The starting design is an antibody Fv modelled against FtsK, a bacterial DNA translocase, here from Sphingomonadaceae and possibly just one domain of the protein. Every structure and binding outcome below is a computational prediction, and none comes from an assay.

Target: MSEKGTHCCSWSAEEEWLALKSIAKRLLKNAVSEKKAWKRKVESLKTILSLCDKMASADGTDAPEKIDGALYEQAFELVCAHQNASIAWLHRRLRVSYRTATQLIEELEKHNVVGPPNHVGFRDVLRDPLGRRI

Starting design: VH: EVQLVESGGGLVQPGRSLTLSCGASGFLFRMYPMHWVRQAPGKGLEWVSGIDGDGSKTGYADSVKGRFIISRDNAKNSLYLHMRSLTAEDTALYYCAKESLYNPGGGRVLYYWGQGTLVTVSS VL: QSVLTQPPSVSAAPGQKVAISCSGSTSNIGKNGVSWYQQFPGTAPKLLLYDNDNRPSGIPDRFSGSKSGTSATLGITGLQTGDEAVYFCSTGEGSSLQVLFGGGTKLTVL

Here is the predicted structure of the unmutated complex.
Amino acid sequence: MSEKGTHCCSWSAEEEWLALKSIAKRLLKNAVSEKKAWKRKVESLKTILSLCDKMASADGTDAPEKIDGALYEQAFELVCAHQNASIAWLHRRLRVSYRTATQLIEELEKHNVVGPPNHVGFRDVLRDPLGRRI
Amino acid sequence: EVQLVESGGGLVQPGRSLTLSCGASGFLFRMYPMHWVRQAPGKGLEWVSGIDGDGSKTGYADSVKGRFIISRDNAKNSLYLHMRSLTAEDTALYYCAKESLYNPGGGRVLYYWGQGTLVTVSS
Amino acid sequence: QSVLTQPPSVSAAPGQKVAISCSGSTSNIGKNGVSWYQQFPGTAPKLLLYDNDNRPSGIPDRFSGSKSGTSATLGITGLQTGDEAVYFCSTGEGSSLQVLFGGGTKLTVL
Repeated sequence: MSEKGTHCCSWSAEEEWLALKSIAKRLLKNAVSEKKAWKRKVESLKTILSLCDKMASADGTDAPEKIDGALYEQAFELVCAHQNASIAWLHRRLRVSYRTATQLIEELEKHNVVGPPNHVGFRDVLRDPLGRRI
Repeated sequence: EVQLVESGGGLVQPGRSLTLSCGASGFLFRMYPMHWVRQAPGKGLEWVSGIDGDGSKTGYADSVKGRFIISRDNAKNSLYLHMRSLTAEDTALYYCAKESLYNPGGGRVLYYWGQGTLVTVSS
Repeated sequence: QSVLTQPPSVSAAPGQKVAISCSGSTSNIGKNGVSWYQQFPGTAPKLLLYDNDNRPSGIPDRFSGSKSGTSATLGITGLQTGDEAVYFCSTGEGSSLQVLFGGGTKLTVL
């Protein structure tokens, strides 16, 4: 549409240059999206493997980890910025135990940053990417 | 790494104005309430003013109401304190402080502090 | 004339323990968690405890806290000479943006 790209050239083929620019921008956006999709797929598979390890451990260690306020804030920022309330994702992103990530997500729920889990375990993020109430 | 850097302090005459700045980095500034806390030489801590993340709510100590204005520029990650009608009682080291979002007991938790900027009000 | 009342000073020998009190009211300590700040000469305050008894990462467990009614207490065991500092209690007033501080307690380790 109205892309205010002013050409320094005054030839009649100006529409052809704008069309080429538009095509290049679209191709770049597609490539970036595909790269992001592959990164997400890899992260999901790593998360599944970590979950399998956790379930195999059967909660052998029972001492609950203390919620660190700085860690809570990192979780808050990540969940909002990425719009992702997955415990498995958060545990990997913060490099904490799955139990700690569970505690963080539950604490975020207490503060209405994320919703309760639905019937398949997914949670809504109740803040926008900048942390504002929706 | 969270950093808070205050600036703008100095020597001013009574009745004059001064604006303090606090540059923030290492966190999503817009998400956090911010505060100014001052400490007169040899004295305790005194809360001066606070502002919420989007700037829609502000608060002031009675000693500064009507004279001081807190503001923030979230695009520049900056907190400000505009001080007017300064008196000798305003002489203090002024700290910028970041409130924690993790406050399960409902208190205001000032988790990170700058090193302060000195304001001296003297004839 | 701070809203939160602390003793001006306390002292004890190395290895001993002390308690620093903080007295407030129903509208502040009665409704809100209490934070404690440690301040060494020439430095900014540092968060020591929040929500009565929670320690930030890096704070040793010989620092502890409690709240009962409208009063709070900072406990320090195994005193070290490096604990000599001023300790401030702090809390909110109702649901406002206001932050209240006690007058500070100077701890001397003799």

Numbering runs sequentially along each chain rather than following an antibody scheme. H: and L: mark the binder's heavy and light chains, and residues without a prefix belong to the target.

The heavy chain makes most of the contact, settling over a helical stretch that displays Glu73, Phe76 and Glu77. In CDR-H1, H:Leu28 and H:Tyr32 hydrogen-bond to Glu77, H:Met31 rests against Phe76, and H:Arg30 lies on Leu130, near the like-charged Arg132. CDR-H3 surrounds Glu73 with a salt bridge from H:Lys98 and hydrogen bonds from H:Ser100 and the backbone of H:Leu101. Further along, H:Tyr102 reaches Glu107 and H:Tyr111 bonds to Asp68. The light chain adds L:Tyr50, which bonds to the backbone of Ile67 and Gly69.

Each variant is built on, and compared with, the best design so far, called the parent sequence.

Q: What do H:L101I, H:Y111R, L:N54G and L:S57A together do to the interaction with the target?

A: They are predicted to tighten it, and this variant becomes the parent sequence. In CDR-H3, H:Arg111 gives up the tyrosine's hydrogen bond to Asp68, still lies against Gly69 and Ala70, and forms a salt bridge with Glu73. H:Ile101 keeps the leucine's contacts and now packs against Glu73 too. In CDR-L2, L:Gly54 loses a faint contact with Lys66, while L:Ala57 gains a backbone hydrogen bond to Asp68. A positive charge suits this acidic patch, but with four mutations arriving together, none can claim the gain.

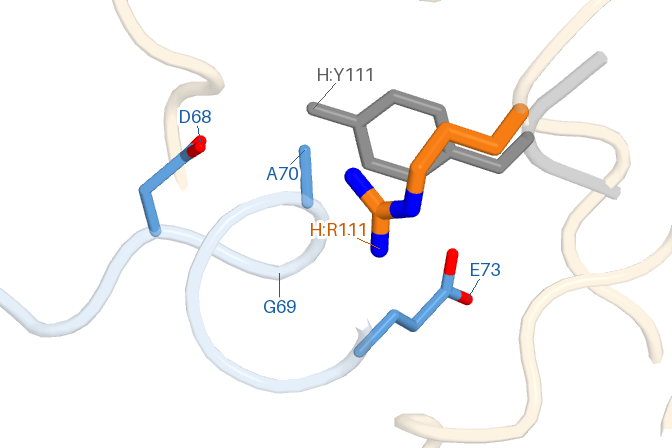
H:Y111R beside Asp68, Gly69, Ala70 and Glu73, with the old side chain in gray, the new one in orange and target residues in blue. These views use one predicted model apiece and draw its polar contacts as dashes; a bond that most other predictions lack is treated as absent in the text.

Q: Does H:L28T weaken or strengthen the binder's association with the target?

A: Neither, in the model, so the parent sequence stays. Threonine keeps this CDR-H1 position's packing and backbone hydrogen bond with Glu77, and adds a hydrogen bond through its hydroxyl. The new bond may only repay the cost of taking both polar groups away from water.

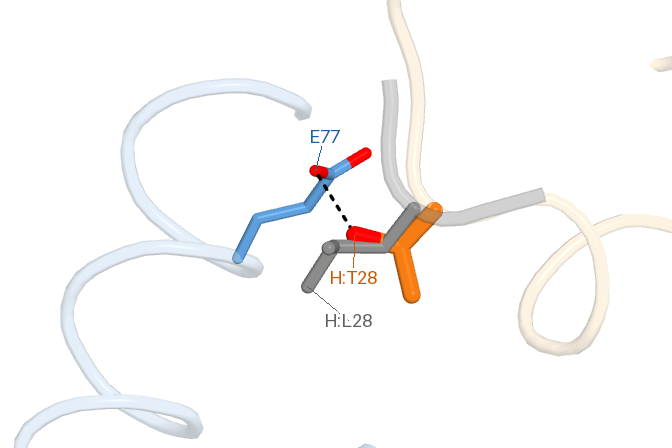
H:L28T next to Glu77.

Q: Does H:R30M improve binding?

A: No, predicted binding gets worse, and the mutation is dropped. The arginine lay against Leu130, whereas methionine leans on Arg132. H:Leu28 picks up contact with Leu130, but H:Met31 and H:Tyr32 both stop packing against Glu77. The flexible replacement seems to shift CDR-H1, at a cost greater than any benefit from removing a positive charge near Arg132.

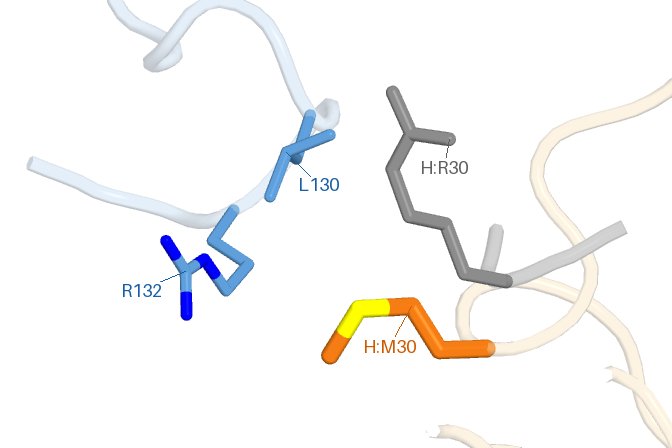
H:R30M with Leu130 and Arg132.

Q: What's the binding verdict on L:P56H?

A: Indifferent: no real change is predicted, and the proline stays. This CDR-L2 position grazes Asp68 as proline and Ala70 as histidine. Swapping one glancing contact for another at the rim apparently counts for little.

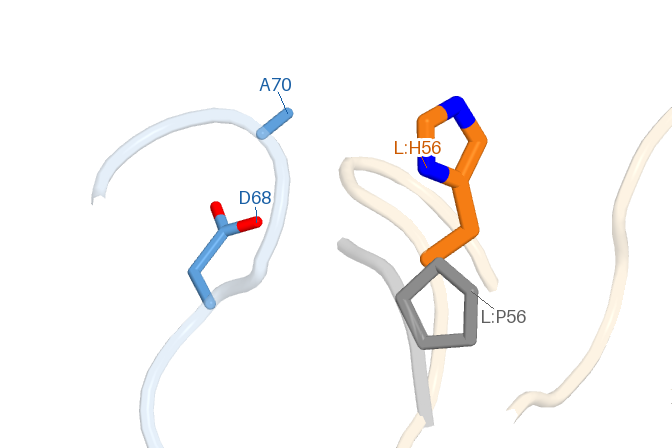
L:P56H near Asp68 and Ala70.

Q: Does combining H:R30K, H:S100Y, H:Y102F and L:Y50F weaken binding?

A: Yes, the prediction is far worse, and the set is discarded. The variant has no reliable docked position, so we can only ask what it puts at risk. In the parent sequence, H:Arg30 touches Leu130, H:Ser100 bonds to Glu73, H:Tyr102 to Glu107, and L:Tyr50 to the target's backbone. The phenylalanines lack the hydroxyls for those bonds, and a tyrosine may not fit in the serine's space. The blame cannot be divided from this variant alone.

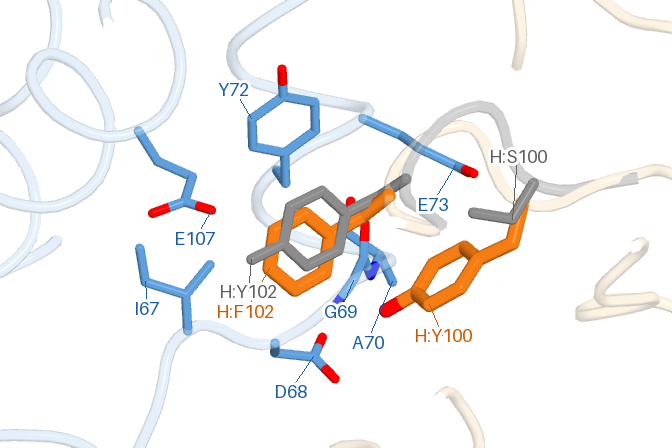
H:Y102F and H:S100Y, overlaid on the parent sequence's pose, with target residues including Gly69, Tyr72, Glu73 and Glu107.

Q: What does H:Y32R do to the interaction?

A: It is predicted to loosen it drastically, so the tyrosine is kept. In CDR-H1, that ring lies against Glu73 and Glu77 and donates a hydrogen bond to Glu77. Arginine looks like a natural partner for glutamates, yet the model finds no convincing way to dock the variant. The ring's flat, rigid shape probably supplies something that opposite charge cannot replace.

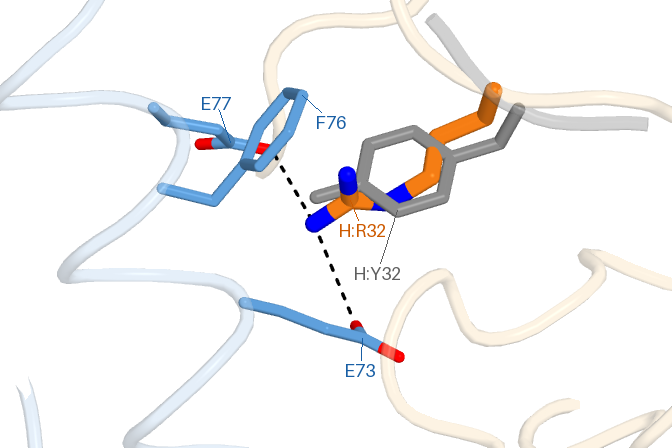
H:Y32R beside Glu73, Phe76 and Glu77.

Q: Does H:Y102F on its own weaken or strengthen the association?

A: It weakens the modelled association and is not carried forward. Phenylalanine still sits against Gly69, Tyr72 and Glu107, but cannot hydrogen-bond to Glu107. L:Tyr50 also loses its bond to the Gly69 backbone. Since the ring's packing survives, the result suggests that this CDR-H3 hydroxyl is a useful anchor.

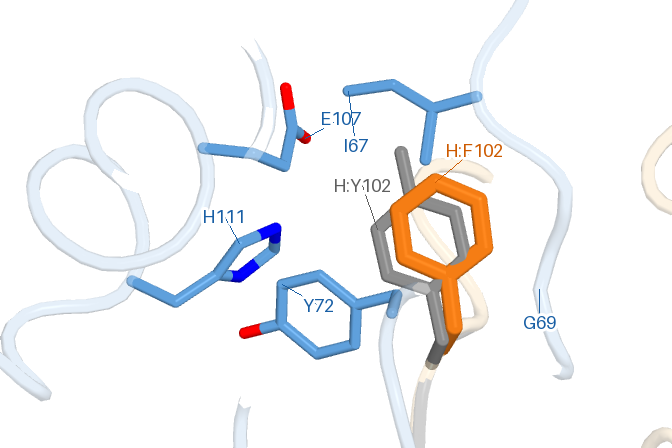
H:Y102F among Ile67, Gly69, Tyr72, Glu107 and His111.

Q: Do H:F27R and H:M31R improve binding?

A: No, they make computed binding worse, and the parent sequence stands. H:Arg27 presses on Glu77, which the phenylalanine only brushed. H:Arg31 keeps the methionine's contact with Phe76 and bonds to the Gly131 backbone, but leaves Glu77 and Leu130 and brings its charge close to Arg127.

The effects spread beyond these CDR-H1 positions. H:Leu28 gains contact with Phe76 and Leu130, and H:Tyr112 bonds to Glu73, but the H:Leu28 backbone bond to Glu77 and the H:Lys98 salt bridge both disappear. Charge repulsion and a disturbed grip on the glutamates are plausible causes, though the two mutations cannot be separated.

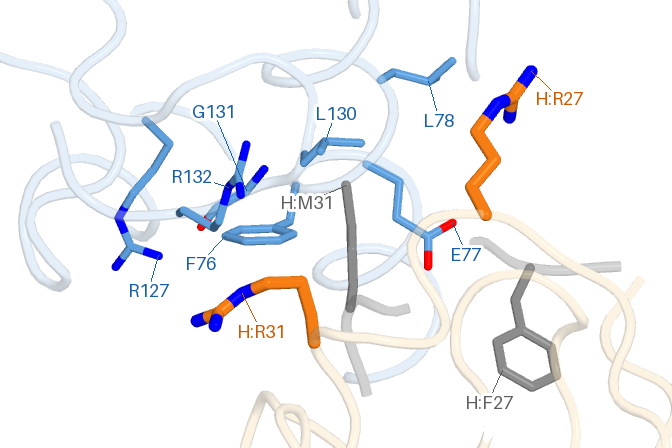
H:M31R and H:F27R with target residues including Phe76, Glu77, Arg127, Leu130 and Gly131.

Q: What's the binding verdict on H:L28S with L:Y50F?

A: Favorable: binding is predicted to be stronger, and both enter the parent sequence. H:Ser28 keeps the leucine's contacts with Glu77 and adds a side-chain hydrogen bond. L:Phe50, in the framework, gives up the tyrosine's bonds to the Ile67 and Gly69 backbone and only skims those residues and Lys66. Threonine made the same extra bond to Glu77 with no benefit, so the contacts do not explain this gain or show which mutation delivers it.

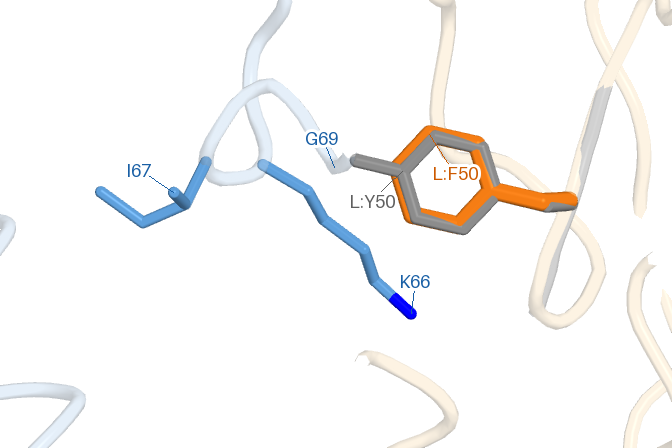
L:Y50F near Lys66, Ile67 and Gly69, with the earlier binder overlaid on the variant's pose.

Q: Does L:G92S weaken binding?

A: No, modelled binding looks unaffected, and the glycine stays. Neither residue makes lasting contact with the target from this spot in CDR-L3, so the added hydroxyl has no partner across the interface.

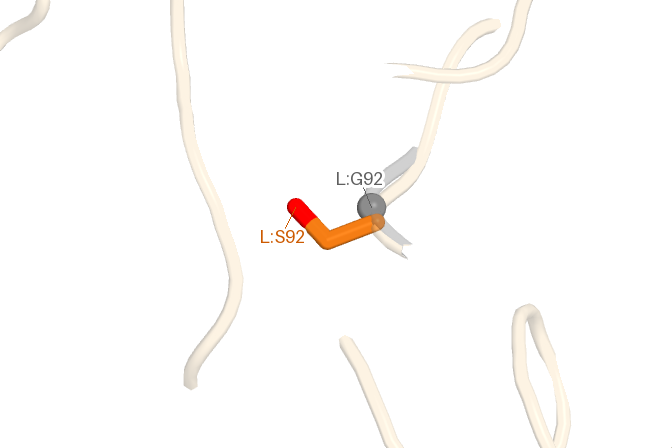
L:G92S, with no target residue close enough to draw.

Q: What does H:R30I do to the interaction?

A: It tightens the predicted interaction and is carried forward. Like the arginine, isoleucine lies against Leu130, but it offers that greasy side chain a fully hydrophobic partner and puts no charge near Arg132. Methionine also removed the charge and fared worse, so neutrality alone is not enough. The likely difference is shape: the shorter, branched isoleucine stays on Leu130, while methionine drifted away.

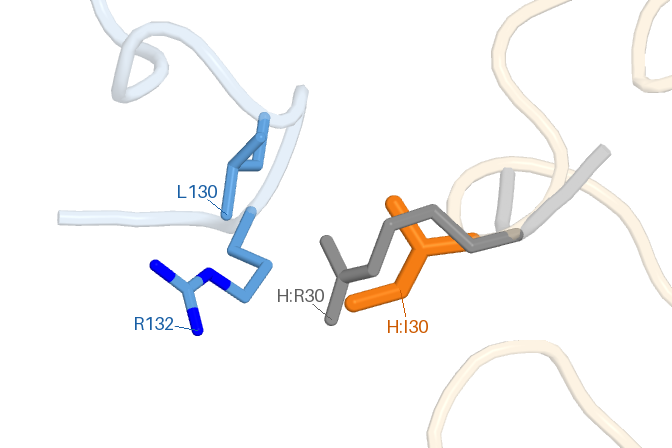
H:R30I with Leu130 and Arg132.

Q: Does H:Y102I weaken or strengthen the association?

A: It weakens it severely in the prediction and is set aside. The tyrosine spans Ile67, Gly69 and Tyr72 and bonds to Glu107, while the isoleucine variant finds no dependable binding position. Phenylalanine did less harm, which suggests that the ring matters as well as the hydroxyl.

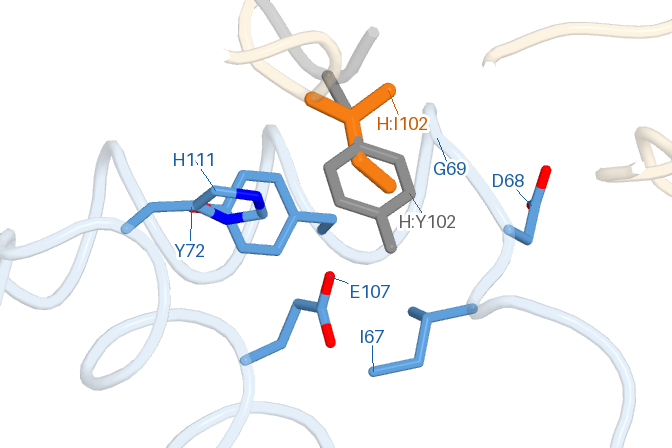
H:Y102I with target residues including Ile67, Gly69, Tyr72 and Glu107.

Q: Do H:Y102W and H:R111E improve binding?

A: No, predicted binding is far worse, and neither is kept. The model cannot place this variant with confidence. Tryptophan is aromatic, but it is bulkier than tyrosine and lacks the hydroxyl that reaches Glu107. H:Glu111 replaces the salt bridge to Glu73 with a charge that should repel it. Either mutation, or both, could be responsible.

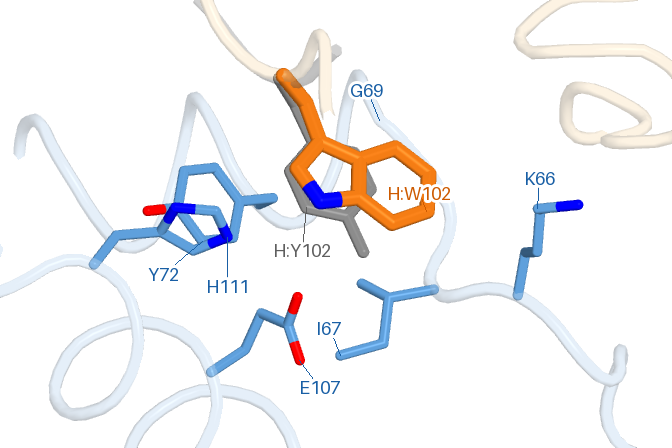
H:Y102W, overlaid on the parent sequence's pose, with target residues including Ile67, Tyr72, Glu107 and His111.

Q: What's the binding verdict on H:N103P?

A: Favorable: computed binding is stronger, and the proline joins the parent sequence. Neither the old nor the new residue holds a contact with the target, but neighboring H:Pro104 now rests against His111. Proline restricts the backbone, so it may steady CDR-H3 in a shape that fits the target.

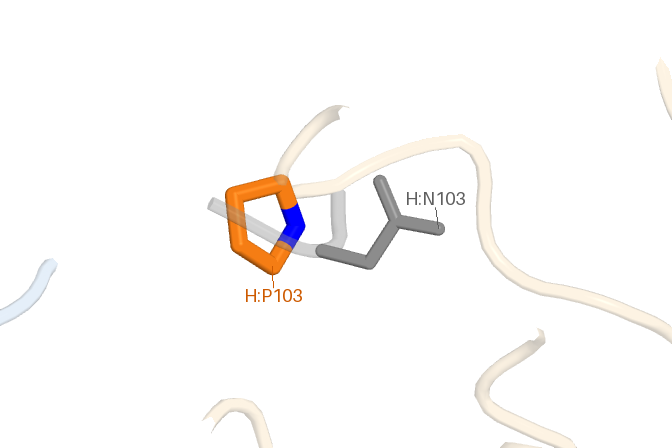
H:N103P, with no target residue near enough to show.

Q: Does H:Y102V weaken binding?

A: Yes, sharply, according to the model, so the tyrosine remains. By now it touches His111 as well as Ile67, Gly69, Tyr72 and Glu107. The valine variant yields no trustworthy complex. As with isoleucine, a short branched side chain presumably can neither cover this surface nor bond to Glu107.

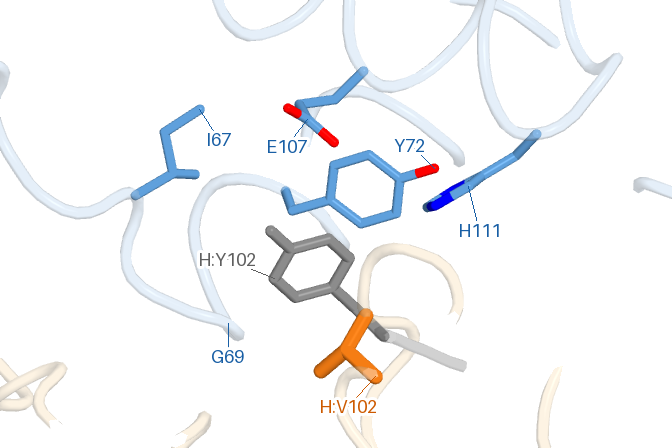
H:Y102V among Ile67, Gly69, Tyr72, Glu107 and His111.

Q: What does L:E93D do to the interaction?

A: Nothing notable; the predicted interaction holds, and the parent sequence is unchanged. The mutation shortens an acidic CDR-L3 side chain that has no stable contact with the target at either length.

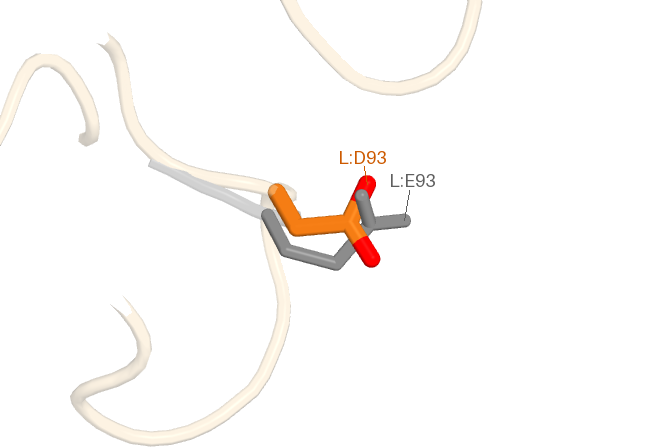
L:E93D, with no target residue within drawing range.

The best design overall is the H:N103P variant, which also carries H:L28S, H:R30I, H:L101I, H:Y111R, L:Y50F, L:N54G and L:S57A. It is predicted to bind far better than the starting design, with moderate confidence in the modelled interface.

Final design: VH: EVQLVESGGGLVQPGRSLTLSCGASGFSFIMYPMHWVRQAPGKGLEWVSGIDGDGSKTGYADSVKGRFIISRDNAKNSLYLHMRSLTAEDTALYYCAKESIYPPGGGRVLRYWGQGTLVTVSS VL: QSVLTQPPSVSAAPGQKVAISCSGSTSNIGKNGVSWYQQFPGTAPKLLLFDNDGRPAGIPDRFSGSKSGTSATLGITGLQTGDEAVYFCSTGEGSSLQVLFGGGTKLTVL

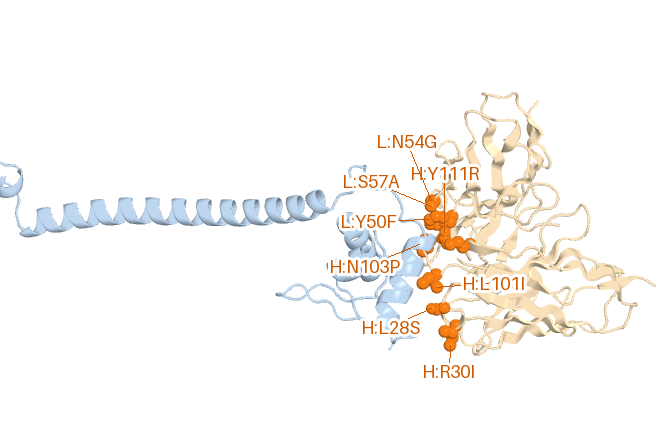
The whole final complex, with the target in pale blue, the binder in pale orange and side chains that differ from the start as orange spheres.

So what does this target want? The predictions favor a binder that grips its helical glutamates. Glu73 takes salt bridges from H:Lys98 and H:Arg111 and hydrogen bonds from H:Ser100 and the H:Ile101 backbone. Glu77 takes hydrogen bonds from H:Tyr32 and H:Ser28. Glu107 pairs with H:Tyr102, where both ring and hydroxyl appear to count and no tested replacement does as well.

Around those anchors, the models favor hydrophobic side chains: H:Met31 and H:Ile101 on Phe76, and the branched H:Ile30 on Leu130. They also favor H:Pro103, probably for its effect on loop shape. At the edge of the final model, L:Asp51 and L:Asp53 form salt bridges with Lys66 and the L:Ala57 backbone bonds to Asp68, though no variant tests these separately.

The predictions argue against replacing H:Tyr32 or H:Tyr102 and against methionine at H:30. Variants with an acid at H:111 or a bulky ring at H:100 also fare badly, but only alongside other mutations. Positive charge is no general answer to this acidic site, since both variants that add arginine to CDR-H1 lose ground. The substitutions tried at L:56, L:92 and L:93, where contact is faint or absent, leave predicted binding about where it was.